Designing a nanobody against a HicA family toxin

The target is a HicA family addiction module toxin from Candidatus Atribacteria bacterium HGW-Atribacteria-1.

Target sequence: MSKYPIISGKRLIKALLKEGYIVYKGRRGKLGKGSHVSMKHPNNNRIITIVPNTSKDITKGLLATIRRQLNLSKEEFIKILSNS

Starting nanobody, numbered sequentially along the chain: QVQLVESGGGLVQAGGSLRLSCAASGNIKKFPLAGWYRQTPGSQRELVATIRLRAIGYAGNTNYVDSVKGRFTISGDNAKNTVYLQMSSLKPEDTAVYYCNLYINILEELKSYEYWGQGTQVTVSS

Predicted complex (target, then binder):
């Protein structure tokens, strides 16, 4: 029922790190270096996402995509983001 | 650098109990995940149990491989920077070298680092 907050890519990465997701050198295209960060669930290597490493705000569509890739409910995701 | 030291292994009869400890140098409040793995000669390390030190969402803070559910319990003690594996109802097939594993997240760097201990032998005799 809550709306996604406004959050930058860098802040989202920090929030996910604080929650216990892991930054890794995962399977990625040649475009992922420097501008994107691969992140995974520490217990399940199939739960992965890619987050823009930028100070720009992430669109709500991309936030929803990242949430779904991480297998999180909207409420769970918003809680994680509010801890950023 | 973080260093991990496992202890608590040894020889025990089937049905017995052991408590493994993994002491970490540094502040474990930044440890999103700690785990225990085990390995027998000639095999890959296999997951035994993990604990998330901060968790929202998914299926609680702990995860176990099916073969140890109900017999092993993973826990953490933030004041001592230590993660434990309480092992009960031990079976000969639990014989292995047990390793603790730790990820450390550095928020300022947007990076994660992985550390392993040197291992502690657990031998379960019949």

All structures and binding outcomes here are computed, not measured.

1. In the binder's CDR1, F31 has no stable contact, while I56 in CDR2 lies against target E19, E76, K79 and I80. Would F31H with I56V mature affinity? Yes, it is predicted to, and this variant becomes the parent sequence. H31 stays clear of the target and V56 only grazes E19, so the contacts do not explain the gain.

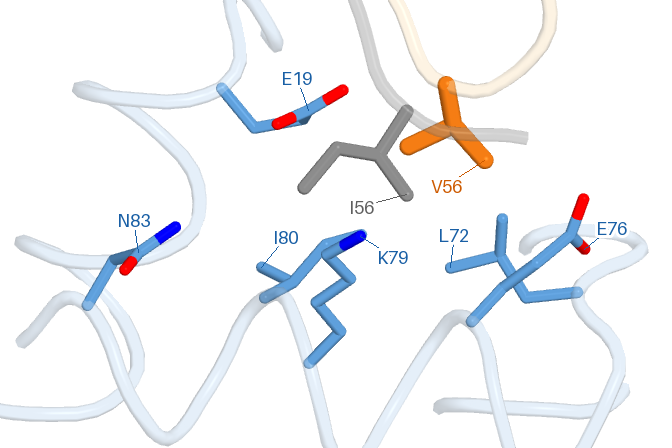
I56V near target E19, E76, K79 and I80, with the old side chain gray, the new one orange and target residues blue. In every panel, a dashed line is a polar contact in that particular model; the text goes by what most predictions agree on, which may be fewer bonds.

2. In CDR3, N105 hydrogen-bonds to the backbone of target L17 and Y21. S112 bonds to the backbone of target V23 and rests against I22 and V23. Do N105I and S112L make a better or a worse binder? A far worse one, by prediction, with no reliable placement on the target. Neither new side chain can hydrogen-bond, which may leave the loop unanchored.

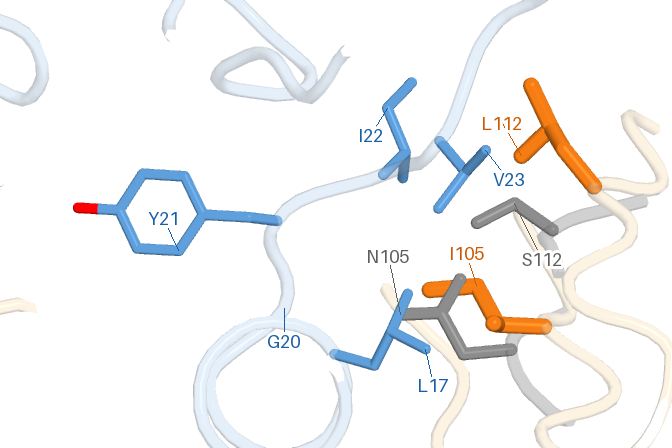
N105I and S112L beside target L17, Y21, I22 and V23.

3. T50 in CDR2 hydrogen-bonds to target N43, and S112 holds target V23. Would a T50L, S112M variant outcompete the parent sequence? No, it is expected to lose badly, and its position becomes uncertain. Both changes replace a small hydroxyl side chain with a larger nonpolar one, so lost bonds or crowding at either site could be responsible.

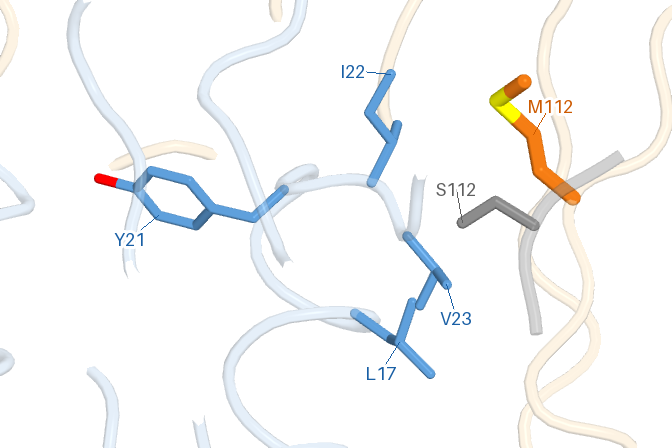
S112M beside target I22 and V23.

4. R52 in CDR2 bonds to the backbone of target E19 and leans on P42, while S112 sits at target I22 and V23. Would R52K with S112T mature affinity? No, predicted affinity stays flat, and the parent sequence stands. K52 keeps the bond and trades the P42 contact for a salt bridge to E19. T112 preserves serine's contacts, probably because it too is small and carries a hydroxyl.

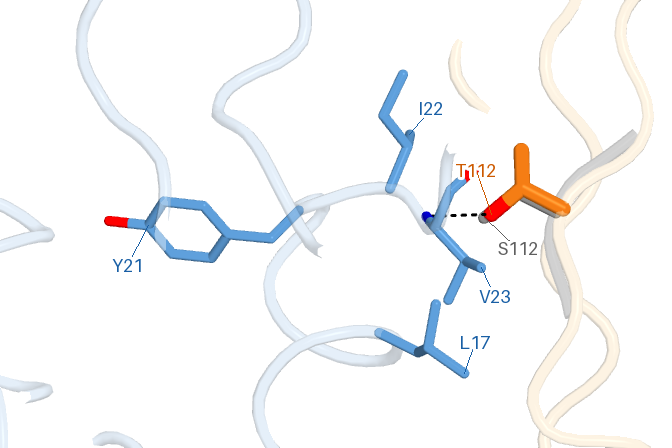
S112T beside target I22 and V23.

5. R52G strips away the side chain that meets target E19 and P42, and A55K lengthens a CDR2 residue with no lasting contact. Is the binder better or worse? Neither; it is modelled as comparable, and the pair is not kept. G52 loses its contacts and K55 only brushes E19, suggesting that the arginine contributes little overall.

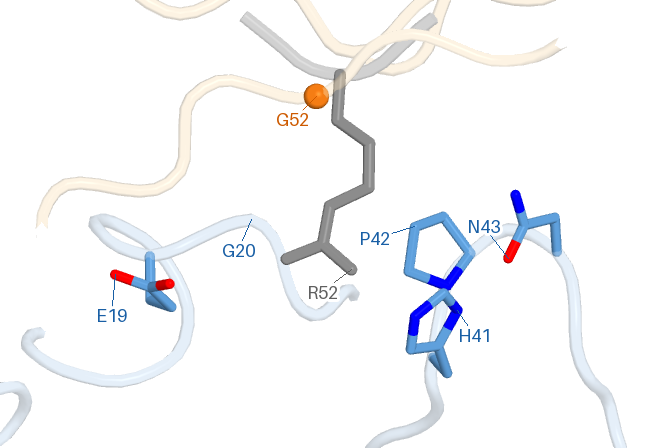
R52G near target E19, G20 and P42.

6. L110 in CDR3 nestles against K10, I13 and K14 on a target helix, and S112 bonds to target V23. Would an L110E, S112Y variant outcompete the parent sequence? No, it is predicted to fall far behind, with no dependable binding arrangement. Despite the nearby lysines, glutamate may be a poor partner for the nonpolar I13, and tyrosine may be too bulky for serine's place.

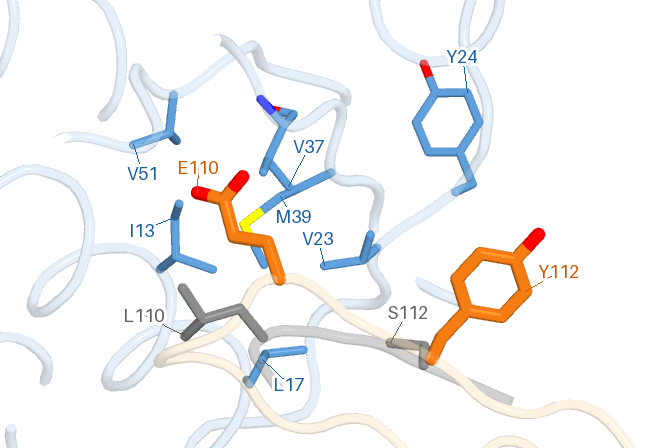
L110E and S112Y, overlaid on the parent sequence's pose, near target I13, L17 and V23.

7. N105 bonds to the backbone of target L17 and Y21, and L110 covers target K10, I13 and K14. Would N105R with L110R mature affinity? No, predicted affinity erodes sharply, and the binder finds no convincing position. Long, positive side chains plausibly fit poorly along a helix that already bears several lysines.

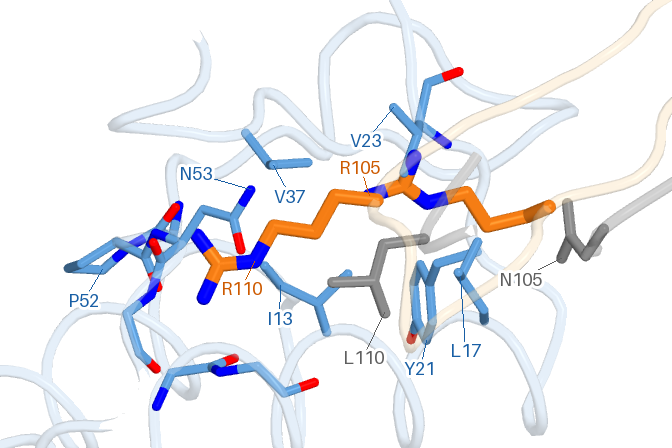
N105R and L110R, overlaid on the parent sequence's pose, near target K10, I13, L17 and Y21.

8. L33 in CDR1 touches target P42, as does R52, which also bonds to target E19. Do L33V and R52V give a better or a worse binder? A better one, the prediction says, and this is the new parent sequence. V33 meets target G20, I22 and P42, and V52 meets G20. Compact nonpolar side chains seem to suit these target loops, though neither change can be credited alone.

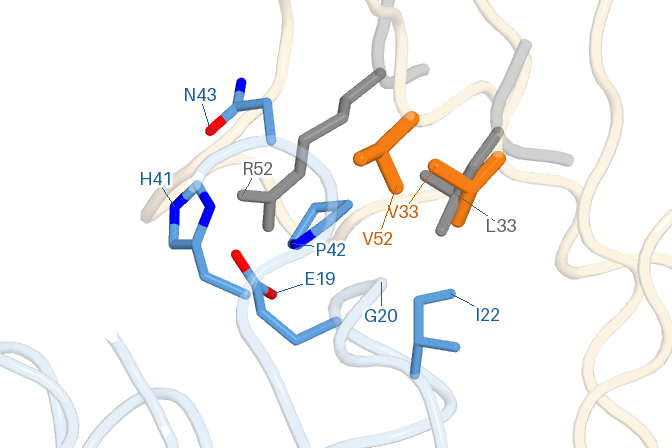
L33V and R52V around target G20, I22 and P42.

9. N105 still bonds to target L17 and Y21, while its CDR3 neighbor I106 just skims L17. Would an N105M, I106W variant outcompete the parent sequence? No, it is expected to lose. M105 rests on target G20 and I22, W106 finds no stable partner, and binder V33 loses I22. Nonpolar contact apparently does not replace asparagine's bonds, though tryptophan may share the blame.

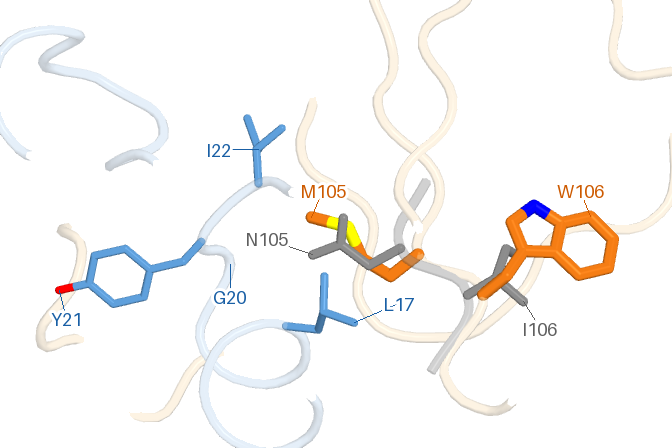
N105M and I106W near target L17, G20, Y21 and I22.

10. In CDR3, L107 lies along target K14, L17 and K18, next to L110 on target K10, I13 and K14. Would L107F with L110D mature affinity? No, computed affinity drops steeply, and no trustworthy pose emerges. Aspartate removes nonpolar cover from the helix, and the rigid phenylalanine ring may follow its surface less well than leucine.

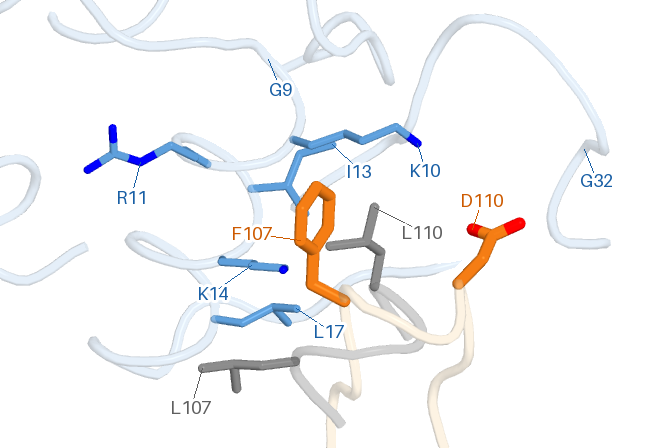
L107F and L110D, overlaid on the parent sequence's pose, near target K10, I13, K14 and L17.

11. Y103 in CDR3 touches target I22 and hydrogen-bonds to K40 on a strand, while L110 spans target K10, I13 and K14. Do Y103L and L110I make the binder better or worse? Worse, by prediction. L103 keeps I22 but loses the bond. I110 keeps I13 and reaches target V37, but leaves both lysines, so side-chain shape may matter here as well as nonpolar character.

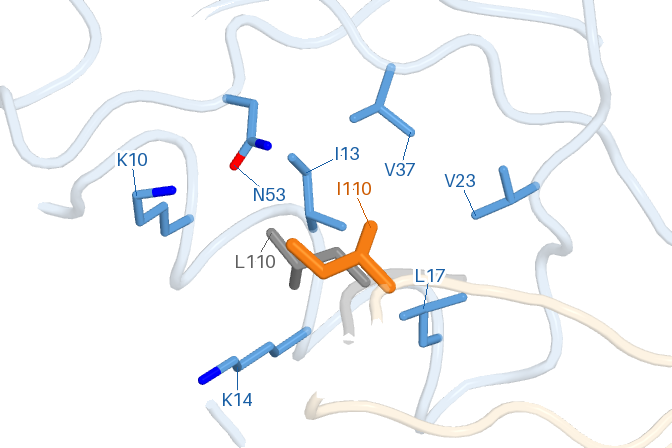
L110I among target K10, I13, K14 and V37.

12. In CDR2, G57 makes glancing contact with target E19, while Y58 lies against E19 and bonds to it through its own backbone. Would a G57V, Y58E variant outcompete the parent sequence? Yes, it is predicted to, and it takes over that role. V57 gains a backbone bond to E19 and settles against target E76, K79 and I80. E58 holds on to E19 and adds a hydrogen bond to target H41. Together they likely seat the loop more firmly against the helices.

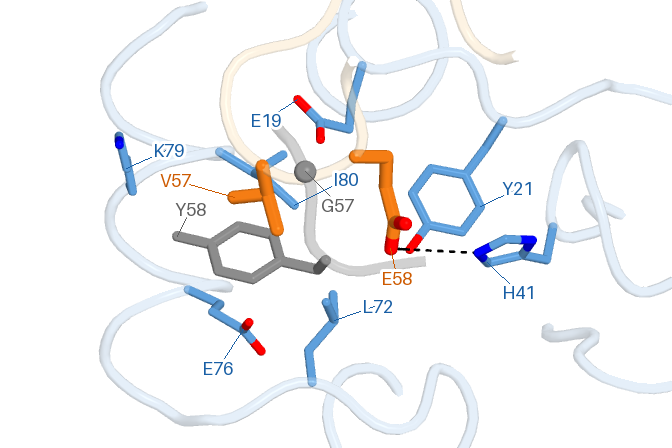
G57V and Y58E near target E19, H41, K79 and I80, with the old binder overlaid on the new pose.

13. R54 in CDR2 only just reaches target K18 and E19. Y103 now touches target I22 without bonding to K40. Would R54N with Y103I mature affinity? No, predicted affinity stays level, and the parent sequence is retained. N54 remains peripheral and I103 still meets I22, suggesting that the tyrosine ring is dispensable in this setting.

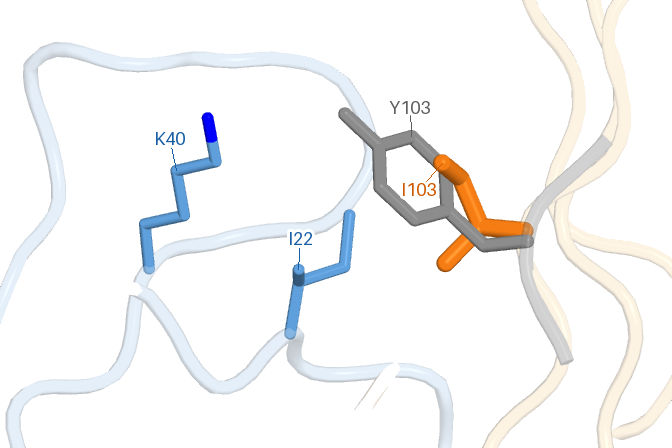
Y103I beside target I22 and K40.

14. V56 now sits against target K79, I80 and N83, with backbone bonds to E19 and K79, while I106 still skims target L17. Do V56G and I106D yield a better or a worse binder? A worse one, as modelled. D106 stays marginal, but G56 loses its hold, and binder V57 and E58 each give up some contact. Glycine probably removes useful packing and loosens the loop, though the added charge could also contribute.

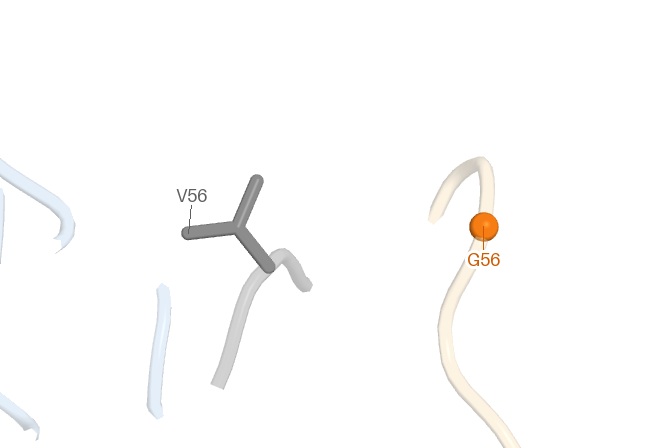
V56G, with the old binder overlaid on the new pose and no target residue close enough to draw.

15. V33 rests on target G20 and P42, and R54 is at the fringe of target K18 and E19. Would a V33E, R54K variant outcompete the parent sequence? No, it is expected to lose by a wide margin. The binder shifts, E33 only grazes target P42 and N43, and K54 has no lasting contact. Since position 54 has tolerated asparagine, the likelier cause is a charge placed against an uncharged patch.

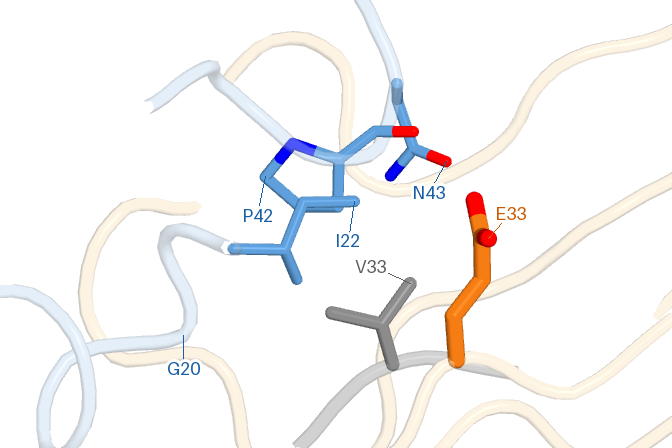
V33E near target G20, P42 and N43.

16. T50 hydrogen-bonds to target N43, and L107 covers target K14 and L17. Would T50S with L107N mature affinity? No, it erodes predicted affinity severely. S50 keeps the bond, but N107 makes only faint contact with the helix, and binder E58 loses its bonds to target E19 and H41. Losing leucine's nonpolar surface is a plausible cause, although the serine may help unsettle CDR2.

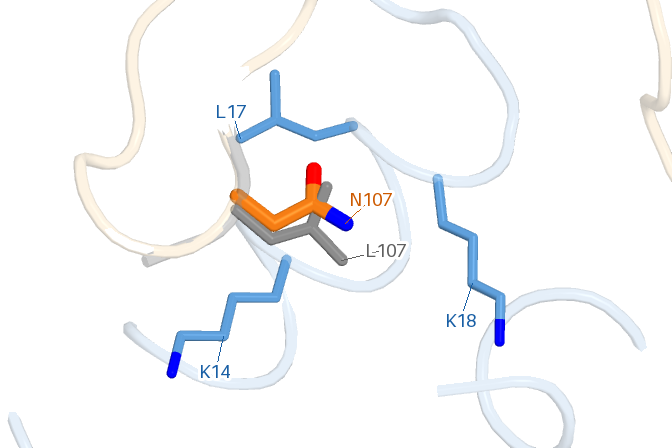
L107N beside target K14, L17 and K18.

The best design is variant 12, which carries F31H, L33V, R52V, I56V, G57V and Y58E. It is predicted to bind far better than the starting nanobody, with a confidently modelled interface.

Final sequence: QVQLVESGGGLVQAGGSLRLSCAASGNIKKHPVAGWYRQTPGSQRELVATIVLRAVVEAGNTNYVDSVKGRFTISGDNAKNTVYLQMSSLKPEDTAVYYCNLYINILEELKSYEYWGQGTQVTVSS

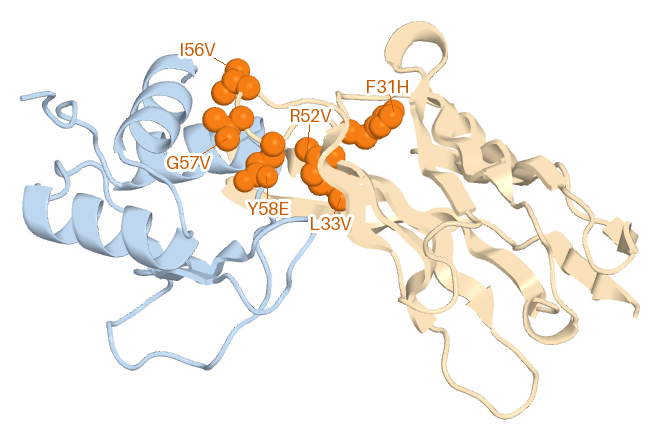
The final complex, with the target pale blue, the binder pale orange and side chains that differ from the start as orange spheres.

Because the changes come in pairs, the lessons for single positions are inferences. In CDR3, the predictions favor leucines at 107 and 110 to cover target K10, I13, K14 and L17. They also favor small hydrogen-bonding side chains facing the target backbone: asparagine at 105 for L17 and Y21, and serine or threonine at 112 for V23. Binder position 103 meets target I22 with either tyrosine or isoleucine.

In CDR1 and CDR2, the predictions favor valines at 33 and 52 against the target's G20 and P42 patch, and at 56 and 57 against the helix bearing K79 and I80. The binder's backbone from 56 to 58 bonds to target E19, while E58 bonds to target H41 and T50 to target N43.

They weigh against charge at binder positions 33 and 110, larger side chains at 105 and 112, glycine at 56, and replacing either CDR3 leucine.